Reshaping a minibinder against a phage tail terminator protein

A phenylalanine on a beta strand offers its ring to the binder, amid other nonpolar side chains and a scatter of charged ones. It belongs to our target, a phage tail terminator family protein from Cytobacillus.

The target sequence is: MITYKDIKLAINSKLINKFNIEVNSNDVKEGFIRPSFFVSLDNIAPSSTVDQVEKSLTVRINYFPTDKDNFSLELLDIQEQLENLFNLKLEVLDRLINIDEVNALTTDGVLEFSFDISFYDGKEEIDYPLMHELDYEKG

The starting minibinder, of 74 residues, is: MEVNGLKVEVKGEKYSEKAKKFLKEAVKKILKMLIKRDPEAVKDVSNITLITTKGVINLKVEVDENGKVNVIIQ

Folding the sequences together gives this model.
Amino acid sequence: MITYKDIKLAINSKLINKFNIEVNSNDVKEGFIRPSFFVSLDNIAPSSTVDQVEKSLTVRINYFPTDKDNFSLELLDIQEQLENLFNLKLEVLDRLINIDEVNALTTDGVLEFSFDISFYDGKEEIDYPLMHELDYEKG
Amino acid sequence: MEVNGLKVEVKGEKYSEKAKKFLKEAVKKILKMLIKRDPEAVKDVSNITLITTKGVINLKVEVDENGKVNVIIQ
């Protein structure tokens, strides 16, 4: 029941709330500038089998700082805030998902903050054996 | 898969020149990190879908016969 889109949106919402960032999906001419967070999902395991109940993936948050040439203090501050914001649990819809393997690295003036999560893929509807199934269905 | 080049292009009248410059740089950096970790992931658009705090970016990814990756931001 939790989709990859749900996960991306939950993370984006936490970033917006924490960093007081105005979301303007239709104002692209002036909106894609520094500073910016980019959220992506990585290491997504296939989950197309009926036996697969659990998926895992890596969340990657790339932060491009306000000043492309003078960013050291800003990135340390952002990293600390991300560590606090994504500490232990991630709430997606009405579920709490464990956060593991938190990592942060700055490369080329870009902070990459990443962590792993695992969740069950929406199999609330079980195989629904009717009682008469025991008489003629052996599965 | 071997990746033998990465080109990022931003198309559309909806982007200012400043936004195009930033998006090209940002997406290129993100994709370079993805390709270094797993070159095959660049073929699967679902692995590189980006959601930013400024909106959702649509990526169209094409890989030619020589392993050059061409990315169009729309």

Nothing here is measured in an experiment; structures and binding outcomes alike are computed predictions.

That phenylalanine is target F38. The binder lays its first helix across target F32, F38 and F64, while its second strand makes backbone hydrogen bonds with the strand carrying F38. Each step mutates the parent, meaning the best binder so far. Residues belong to the binder unless marked as the target's.

Do K14R and G55E weaken predicted binding? Yes, severely, and no reliable complex emerges. In the parent, loop residue K14 makes a backbone hydrogen bond with target K29, and G55, on the third strand, grazes target S25 and F32. Glutamate may bring too much bulk and charge to a place where glycine has no side chain.

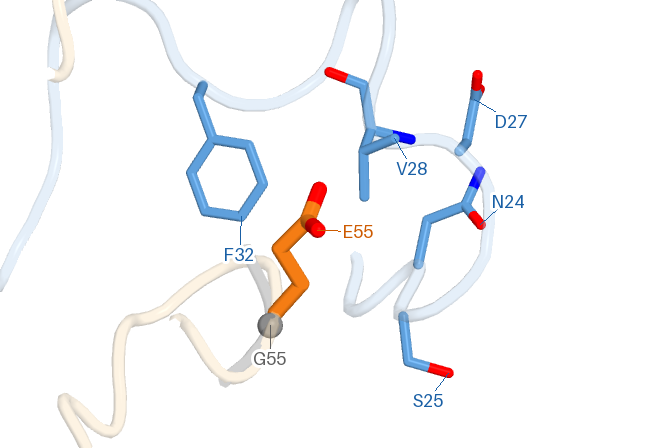
G55E overlaid on the parent's pose near target S25 and F32, with the old residue gray, the new one orange and the target's residues blue. In every panel, a dashed line is a polar contact in that particular model; some don't hold up in repeat predictions, and the text doesn't count them.

Is the version with A19E, L34I and R37F a better binder? No, it is predicted to be far poorer. On the first helix, E19 presses against target F32, and I34 and F37 both meet target R60. The salt bridges from R37 to target D42 and E112 disappear. A carboxylate against an aromatic ring is one plausible cost.

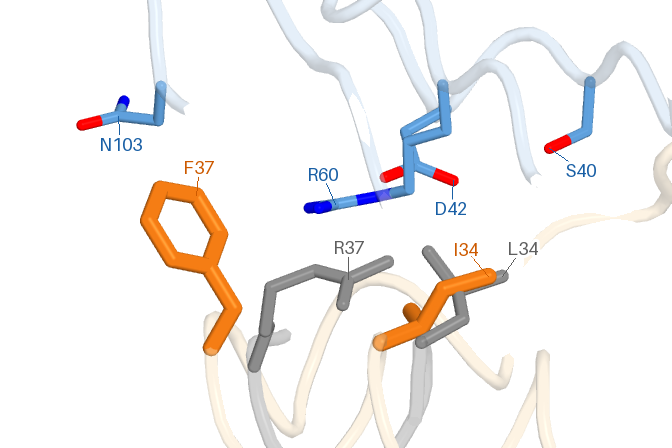
R37F and L34I near target D42 and R60, with the parent overlaid on the new pose.

Does the variant with R37K and I57L hold the target more tightly? Seemingly not; its modelled grip stays similar, and the parent is kept. Lysine retains the salt bridge to target E112 but not D42, while L57, on the third strand, trades target F32 and F38 for V28. Both conservative swaps appear tolerable.

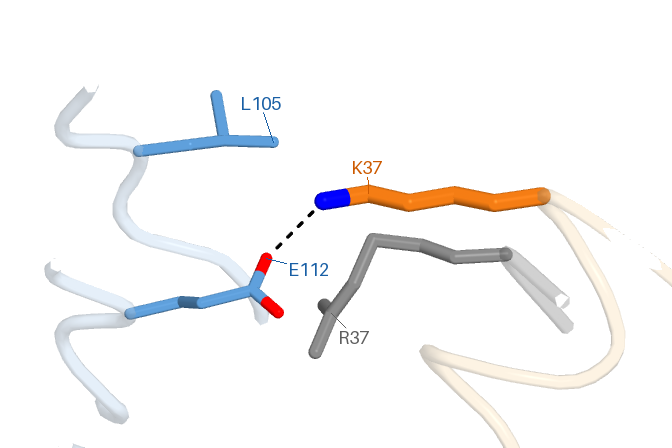
R37K near target L105 and E112, with the parent overlaid on the new pose.

Do K14R, M33S and R37Q strengthen the binder's hold? No, predicted binding stays roughly where it is, so none is adopted. R14 now rests on target V28, and S33, like the methionine, only brushes target E112. Q37 replaces both salt bridges with a hydrogen bond to target R60, perhaps offsetting their loss by removing repulsion between the arginines. With K14R tolerated here, G55E looks the likelier culprit in the first step.

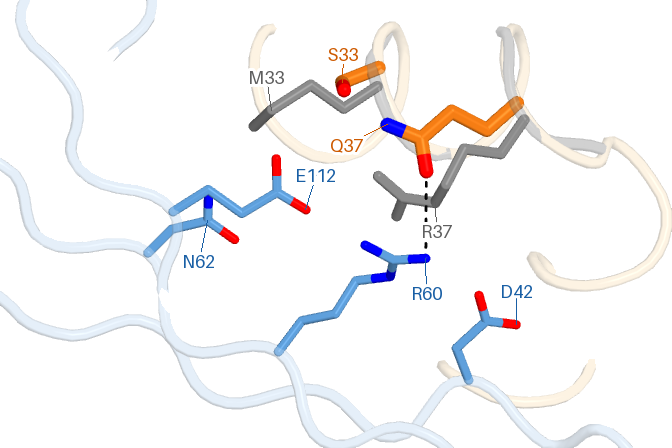
R37Q and M33S beside target D42, R60, N62 and E112.

Do K14I, I51D and T53I weaken predicted binding? Yes, greatly, leaving no trustworthy pose. In the parent, I51 on the second strand lies against target K8 and N12, and the backbones of K14, I51 and T53 bond to target K29, V39 and F37 respectively. Aspartate is a poor strand former and may upset the strand pairing.

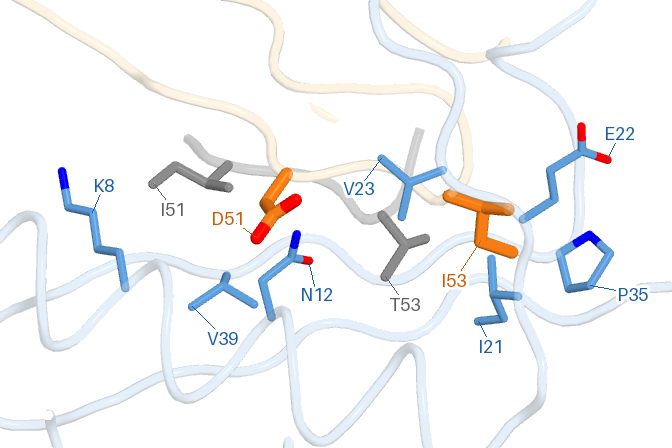
I51D and T53I overlaid on the parent's pose near target K8, N12, I21 and V39.

Do Y15F, A26E and R37I make a better binder? No, the prediction is much poorer, and the pose shifts. Position 26 leaves target F38 and F64 for I33, position 15 leaves target V28 and F32 for K29, and I37 lands on target T107 and V110. Glutamate probably fits badly where alanine sits against the rings.

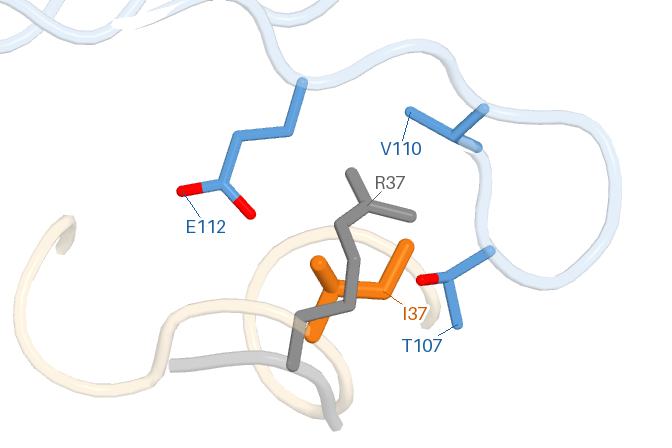
R37I near target T107, V110 and E112, with the parent overlaid on the new pose.

Does the variant with E13Q, I30Y and I57V grip more tightly? Seemingly not; its computed grip loosens sharply. I30, on the first helix, nestles against target F38, N62 and F64, whereas tyrosine reaches over to hydrogen bond with target S40. V57 and F22 also lose target F38, and Q13 has no lasting contact. The new bond seems poor compensation for the lost nonpolar packing.

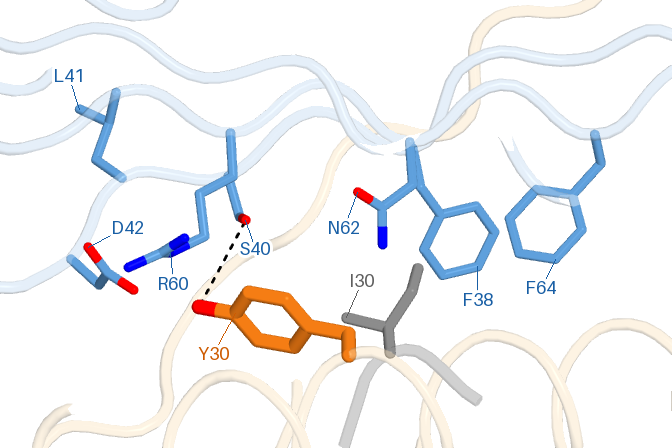
I30Y among target F38, S40, N62 and F64.

Do E2K, A19E and V45S strengthen the hold? No, predicted binding gets far weaker, and the binder cannot be placed with confidence. Loop residues E2 and V45 have no stable target contact in the parent, while A19 skims target V28, K29 and F32. Suspicion again falls on glutamate at 19, although the other mutations could disturb the binder's fold.

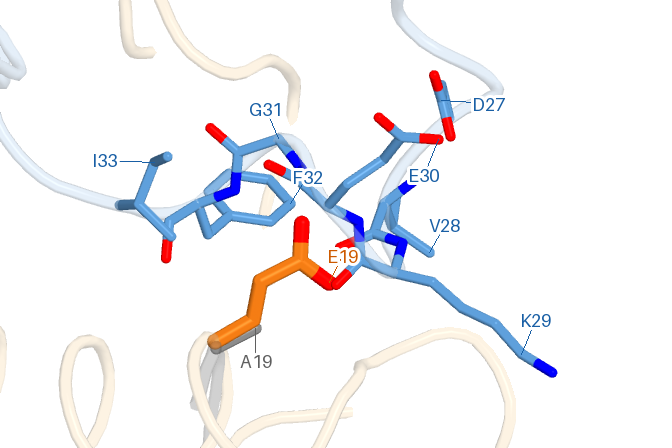
A19E overlaid on the parent's pose near target V28, K29, F32 and I33.

Do L50F and I51H weaken predicted binding? Yes, drastically, with no dependable pose. Both sit on the second strand, where L50 touches target F38 and I51 pairs with target V39. A rigid ring at 50 may crowd the target's phenylalanine, and histidine gives up the branched, strand-favoring shape of isoleucine.

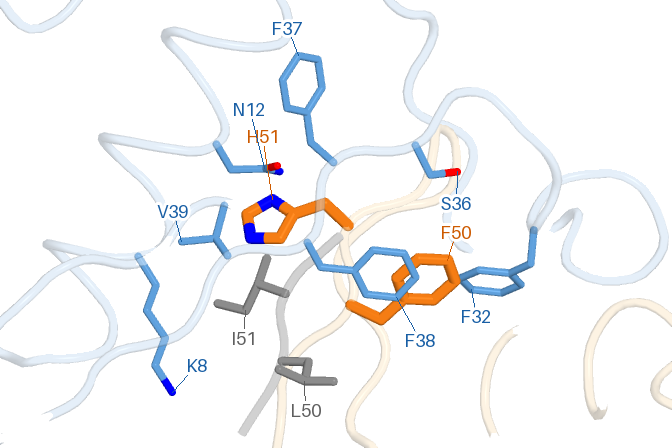
I51H and L50F overlaid on the parent's pose near target K8, N12, F38 and V39.

Is the version with E25I, K29Q and R37K better than the parent? No, it is predicted to bind far more poorly. On the first helix, I25 loses the salt bridge to target R34, and Q29 loses the hydrogen bond to the backbone of target D108. K37 still pairs with target E112, as in its earlier, neutral step, so the other two losses probably matter more.

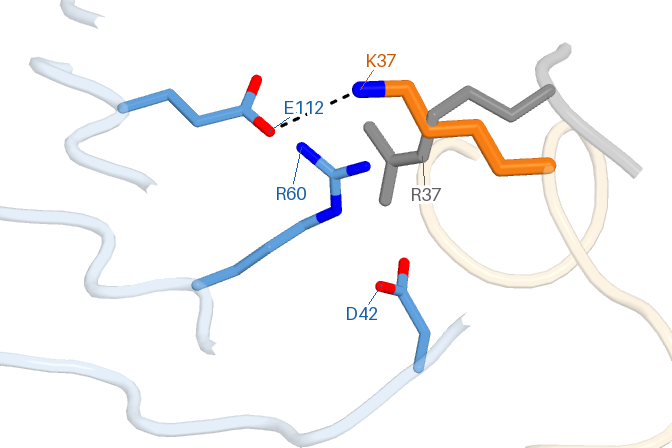
R37K beside target D42, R60 and E112.

Does the variant with K14R, E25F and A26R hold on more tightly? Seemingly not; its modelled grip is far looser and its placement uncertain. Phenylalanine cannot replace the salt bridge from E25 to target R34. Arginine at 26 brings a long, charged chain to alanine's spot against target F38 and F64, where it may fit as badly as glutamate.

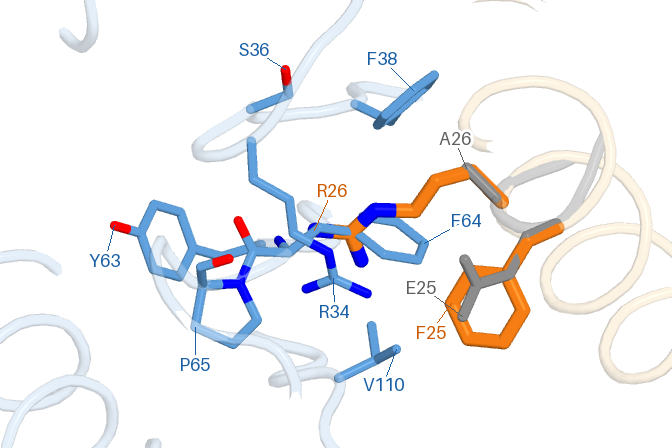
A26R and E25F overlaid on the parent's pose near target R34, F38 and F64.

Do E13Q and I30N strengthen the hold? No, predicted binding is much weaker. Position 13 loses only a faint touch on target K29. N30 keeps target F38 and hydrogen bonds to target N62, but lets go of target F64, while F22 and L23 slip off target F38. As with tyrosine, a polar bond seems no substitute for isoleucine's fit.

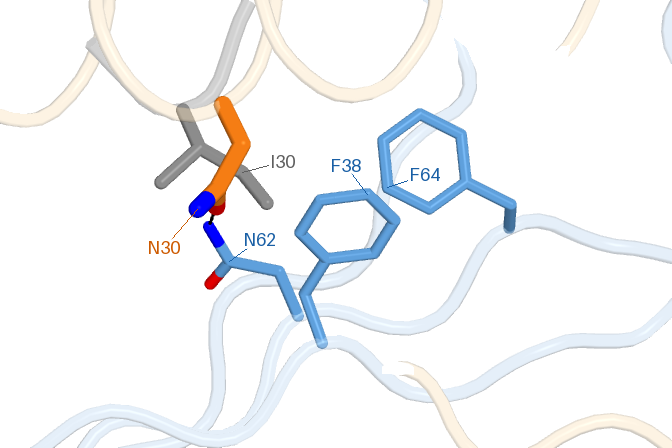
I30N against target F38, N62 and F64.

Do I30P, K32L and R37K weaken predicted binding? Yes, by a wide margin, and no convincing complex forms. K32 has no regular target contact in the parent, and R37K can be tolerated. Proline is the likeliest cause, since it removes isoleucine's packing and lacks the backbone NH that a helix needs.

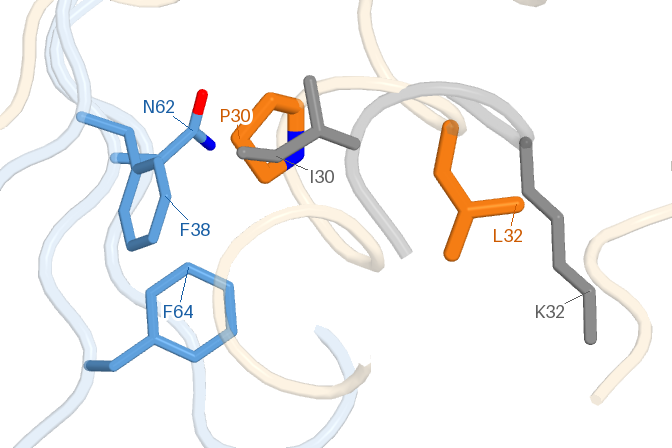
I30P and K32L overlaid on the parent's pose, with target F38, N62 and F64.

Do L23E, M33E and K54D give a better binder? No, the predicted binder is far poorer, with no settled pose. In the parent, helix residue L23 covers target F32 and F38, M33 lies near target E112, and loop residue K54 leans on target G31 and F32. The new carboxylates would face nonpolar surface or a like charge, so any could be costly.

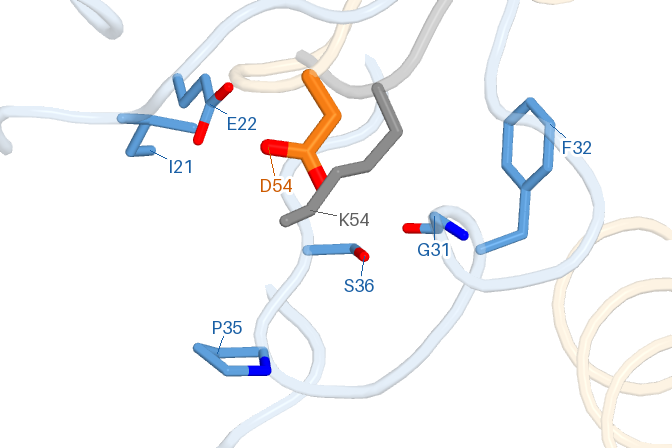
K54D overlaid on the parent's pose near target E22, G31 and F32.

Does the variant with A26S, V27I and D64L hold on more tightly? Seemingly yes; its predicted grip improves, and it becomes the parent. Serine is small enough to keep alanine's place against target F38 and F64, and I27 reaches target F38, which valine does not. L64, on the third strand, stays off the target. Farther along, L34 meets target R60, D38 hydrogen bonds to target N43, and A41 touches target D42. Fuller cover of the ring may help, but no mutation is tested alone.

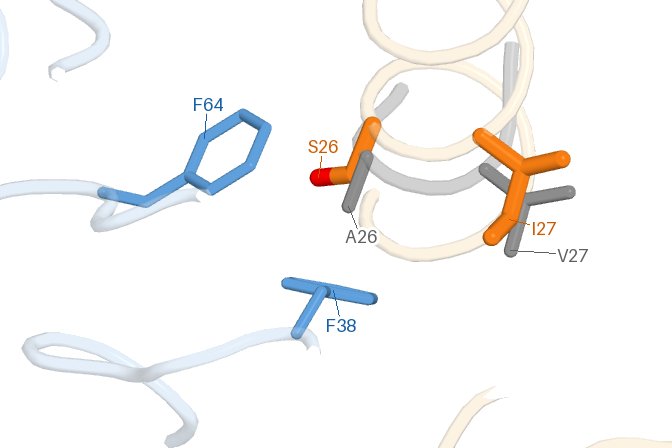
A26S and V27I against target F38 and F64.

Do S16N and L50M strengthen the hold? Yes, predicted binding strengthens, and both pass into the new parent. Loop residue N16 loses serine's hydrogen bonds to the backbone of target K29 and E30. However, M50 spreads over target F32, S36 and F38, where leucine touches target I33 and F38, and F22 and I57 gain target F32. Flexible methionine may follow this surface well enough to outweigh the loss.

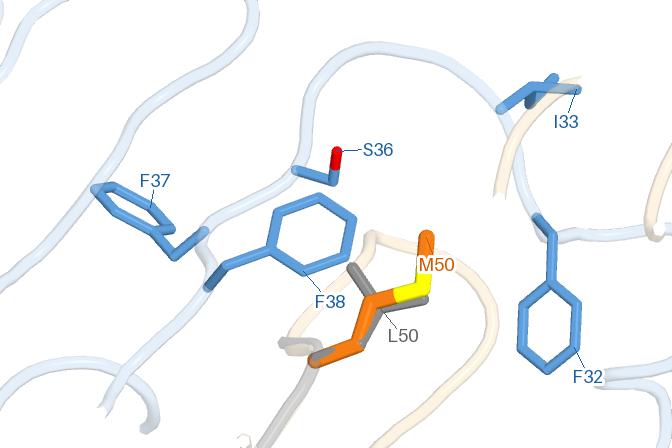
L50M among target F32, I33, S36 and F38.

Do A19W, D38Y and M50S weaken predicted binding? Yes, heavily, and no credible pose remains. Tryptophan may be too large for alanine's place on target F32. Tyrosine removes the loop aspartate that bonds to target N43 and R60, and serine cannot cover methionine's patch. Any of these could explain the decline.

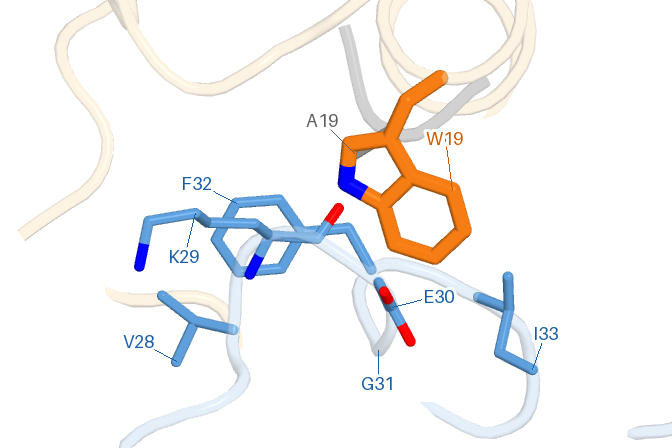
A19W overlaid on the parent's pose near target V28, F32 and I33.

Is the version with N4E, N16S and A19V a better binder? Yes, it is predicted to be better, and it becomes the parent. Restored S16 recovers its bonds to target K29 and E30, while E4 stays clear of the target. Position 19 moves from target F32 to I33, which K18 and M50 also gain. F22, M50 and I57 release target F32, whose backbone now bonds to T52. The loop bonds, the repacking or both may account for the gain.

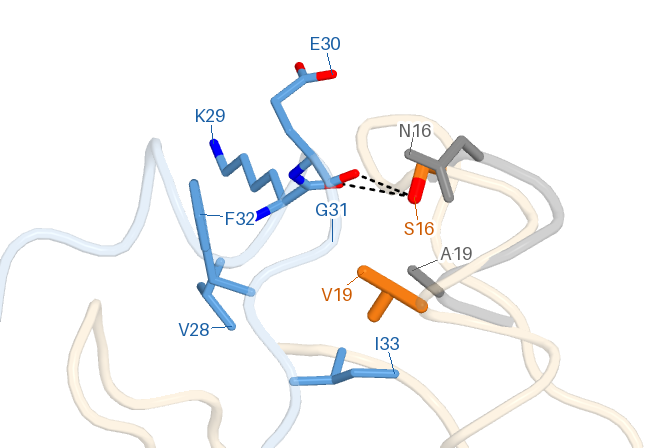
N16S and A19V beside target K29, E30, F32 and I33.

Does the variant with Y15S, M33R and V56L hold the target more tightly? Seemingly not; its predicted grip loosens greatly and its position becomes unclear, so the parent is kept. In the parent, loop residue Y15 rests on target K29, helix residue M33 lies against target T107 and V110, and V56, on the third strand, touches target I16. Arginine's charge may suit methionine's largely nonpolar patch poorly, though losing the ring at 15 or reshaping the side chain at 56 could also contribute.

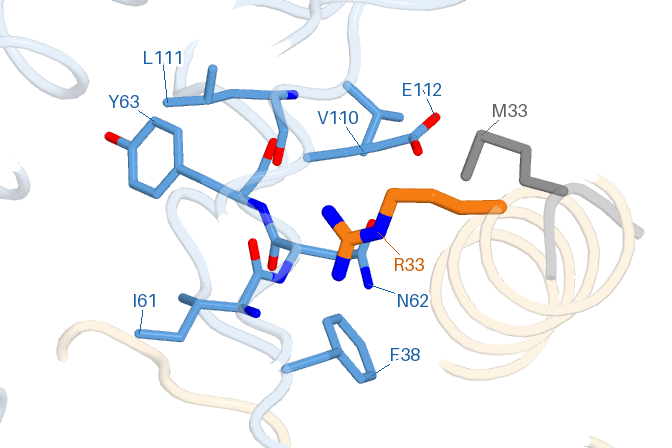
M33R overlaid on the parent's pose near target N62, V110 and E112.

The parent formed by N4E, N16S and A19V is the best design overall and is predicted to bind far better than the start, with a confidently modelled interface. Relative to the start, it carries N4E, A19V, A26S, V27I, L50M and D64L.

Its sequence is: MEVEGLKVEVKGEKYSEKVKKFLKESIKKILKMLIKRDPEAVKDVSNITMITTKGVINLKVEVLENGKVNVIIQ

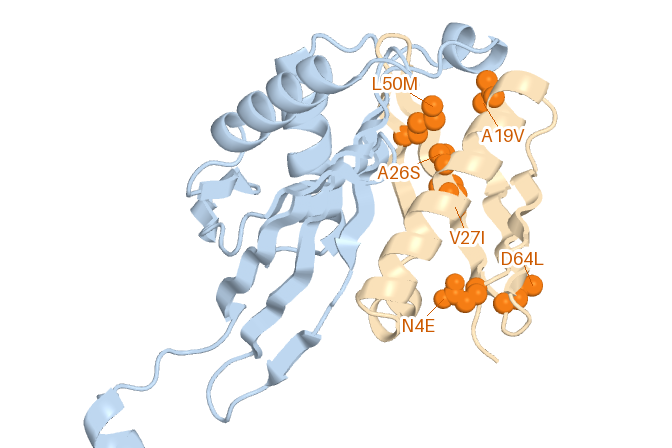
The final complex, with the target pale blue, the binder pale orange and side chains that differ from the start as orange spheres.

The predictions favor close, mostly nonpolar cover of target F38, F64 and I33. F22, L23, I27 and I30 supply it from the first helix and M50 from the second strand. Isoleucine suits position 30, where every variant with tyrosine, asparagine or proline fares badly. Position 26 appears to need something small, such as alanine or serine, position 19 a modest nonpolar residue, and position 50 leucine or methionine.

Around that core, the predictions favor strand pairing through T49 and I51 with target V39 and F37, with isoleucine kept at 51. E25, K29 and G55 seem worth retaining, and S16 ties down a target loop, though it is not indispensable. Position 37 accepts lysine or glutamine, and position 33 accepts serine. Because the mutations come in groups, the warnings are inferences: avoid charge or great bulk at 19 and 26, charge at 23, 33 and 51, and proline in the helix, and do not give up packing on the target's rings for an extra hydrogen bond.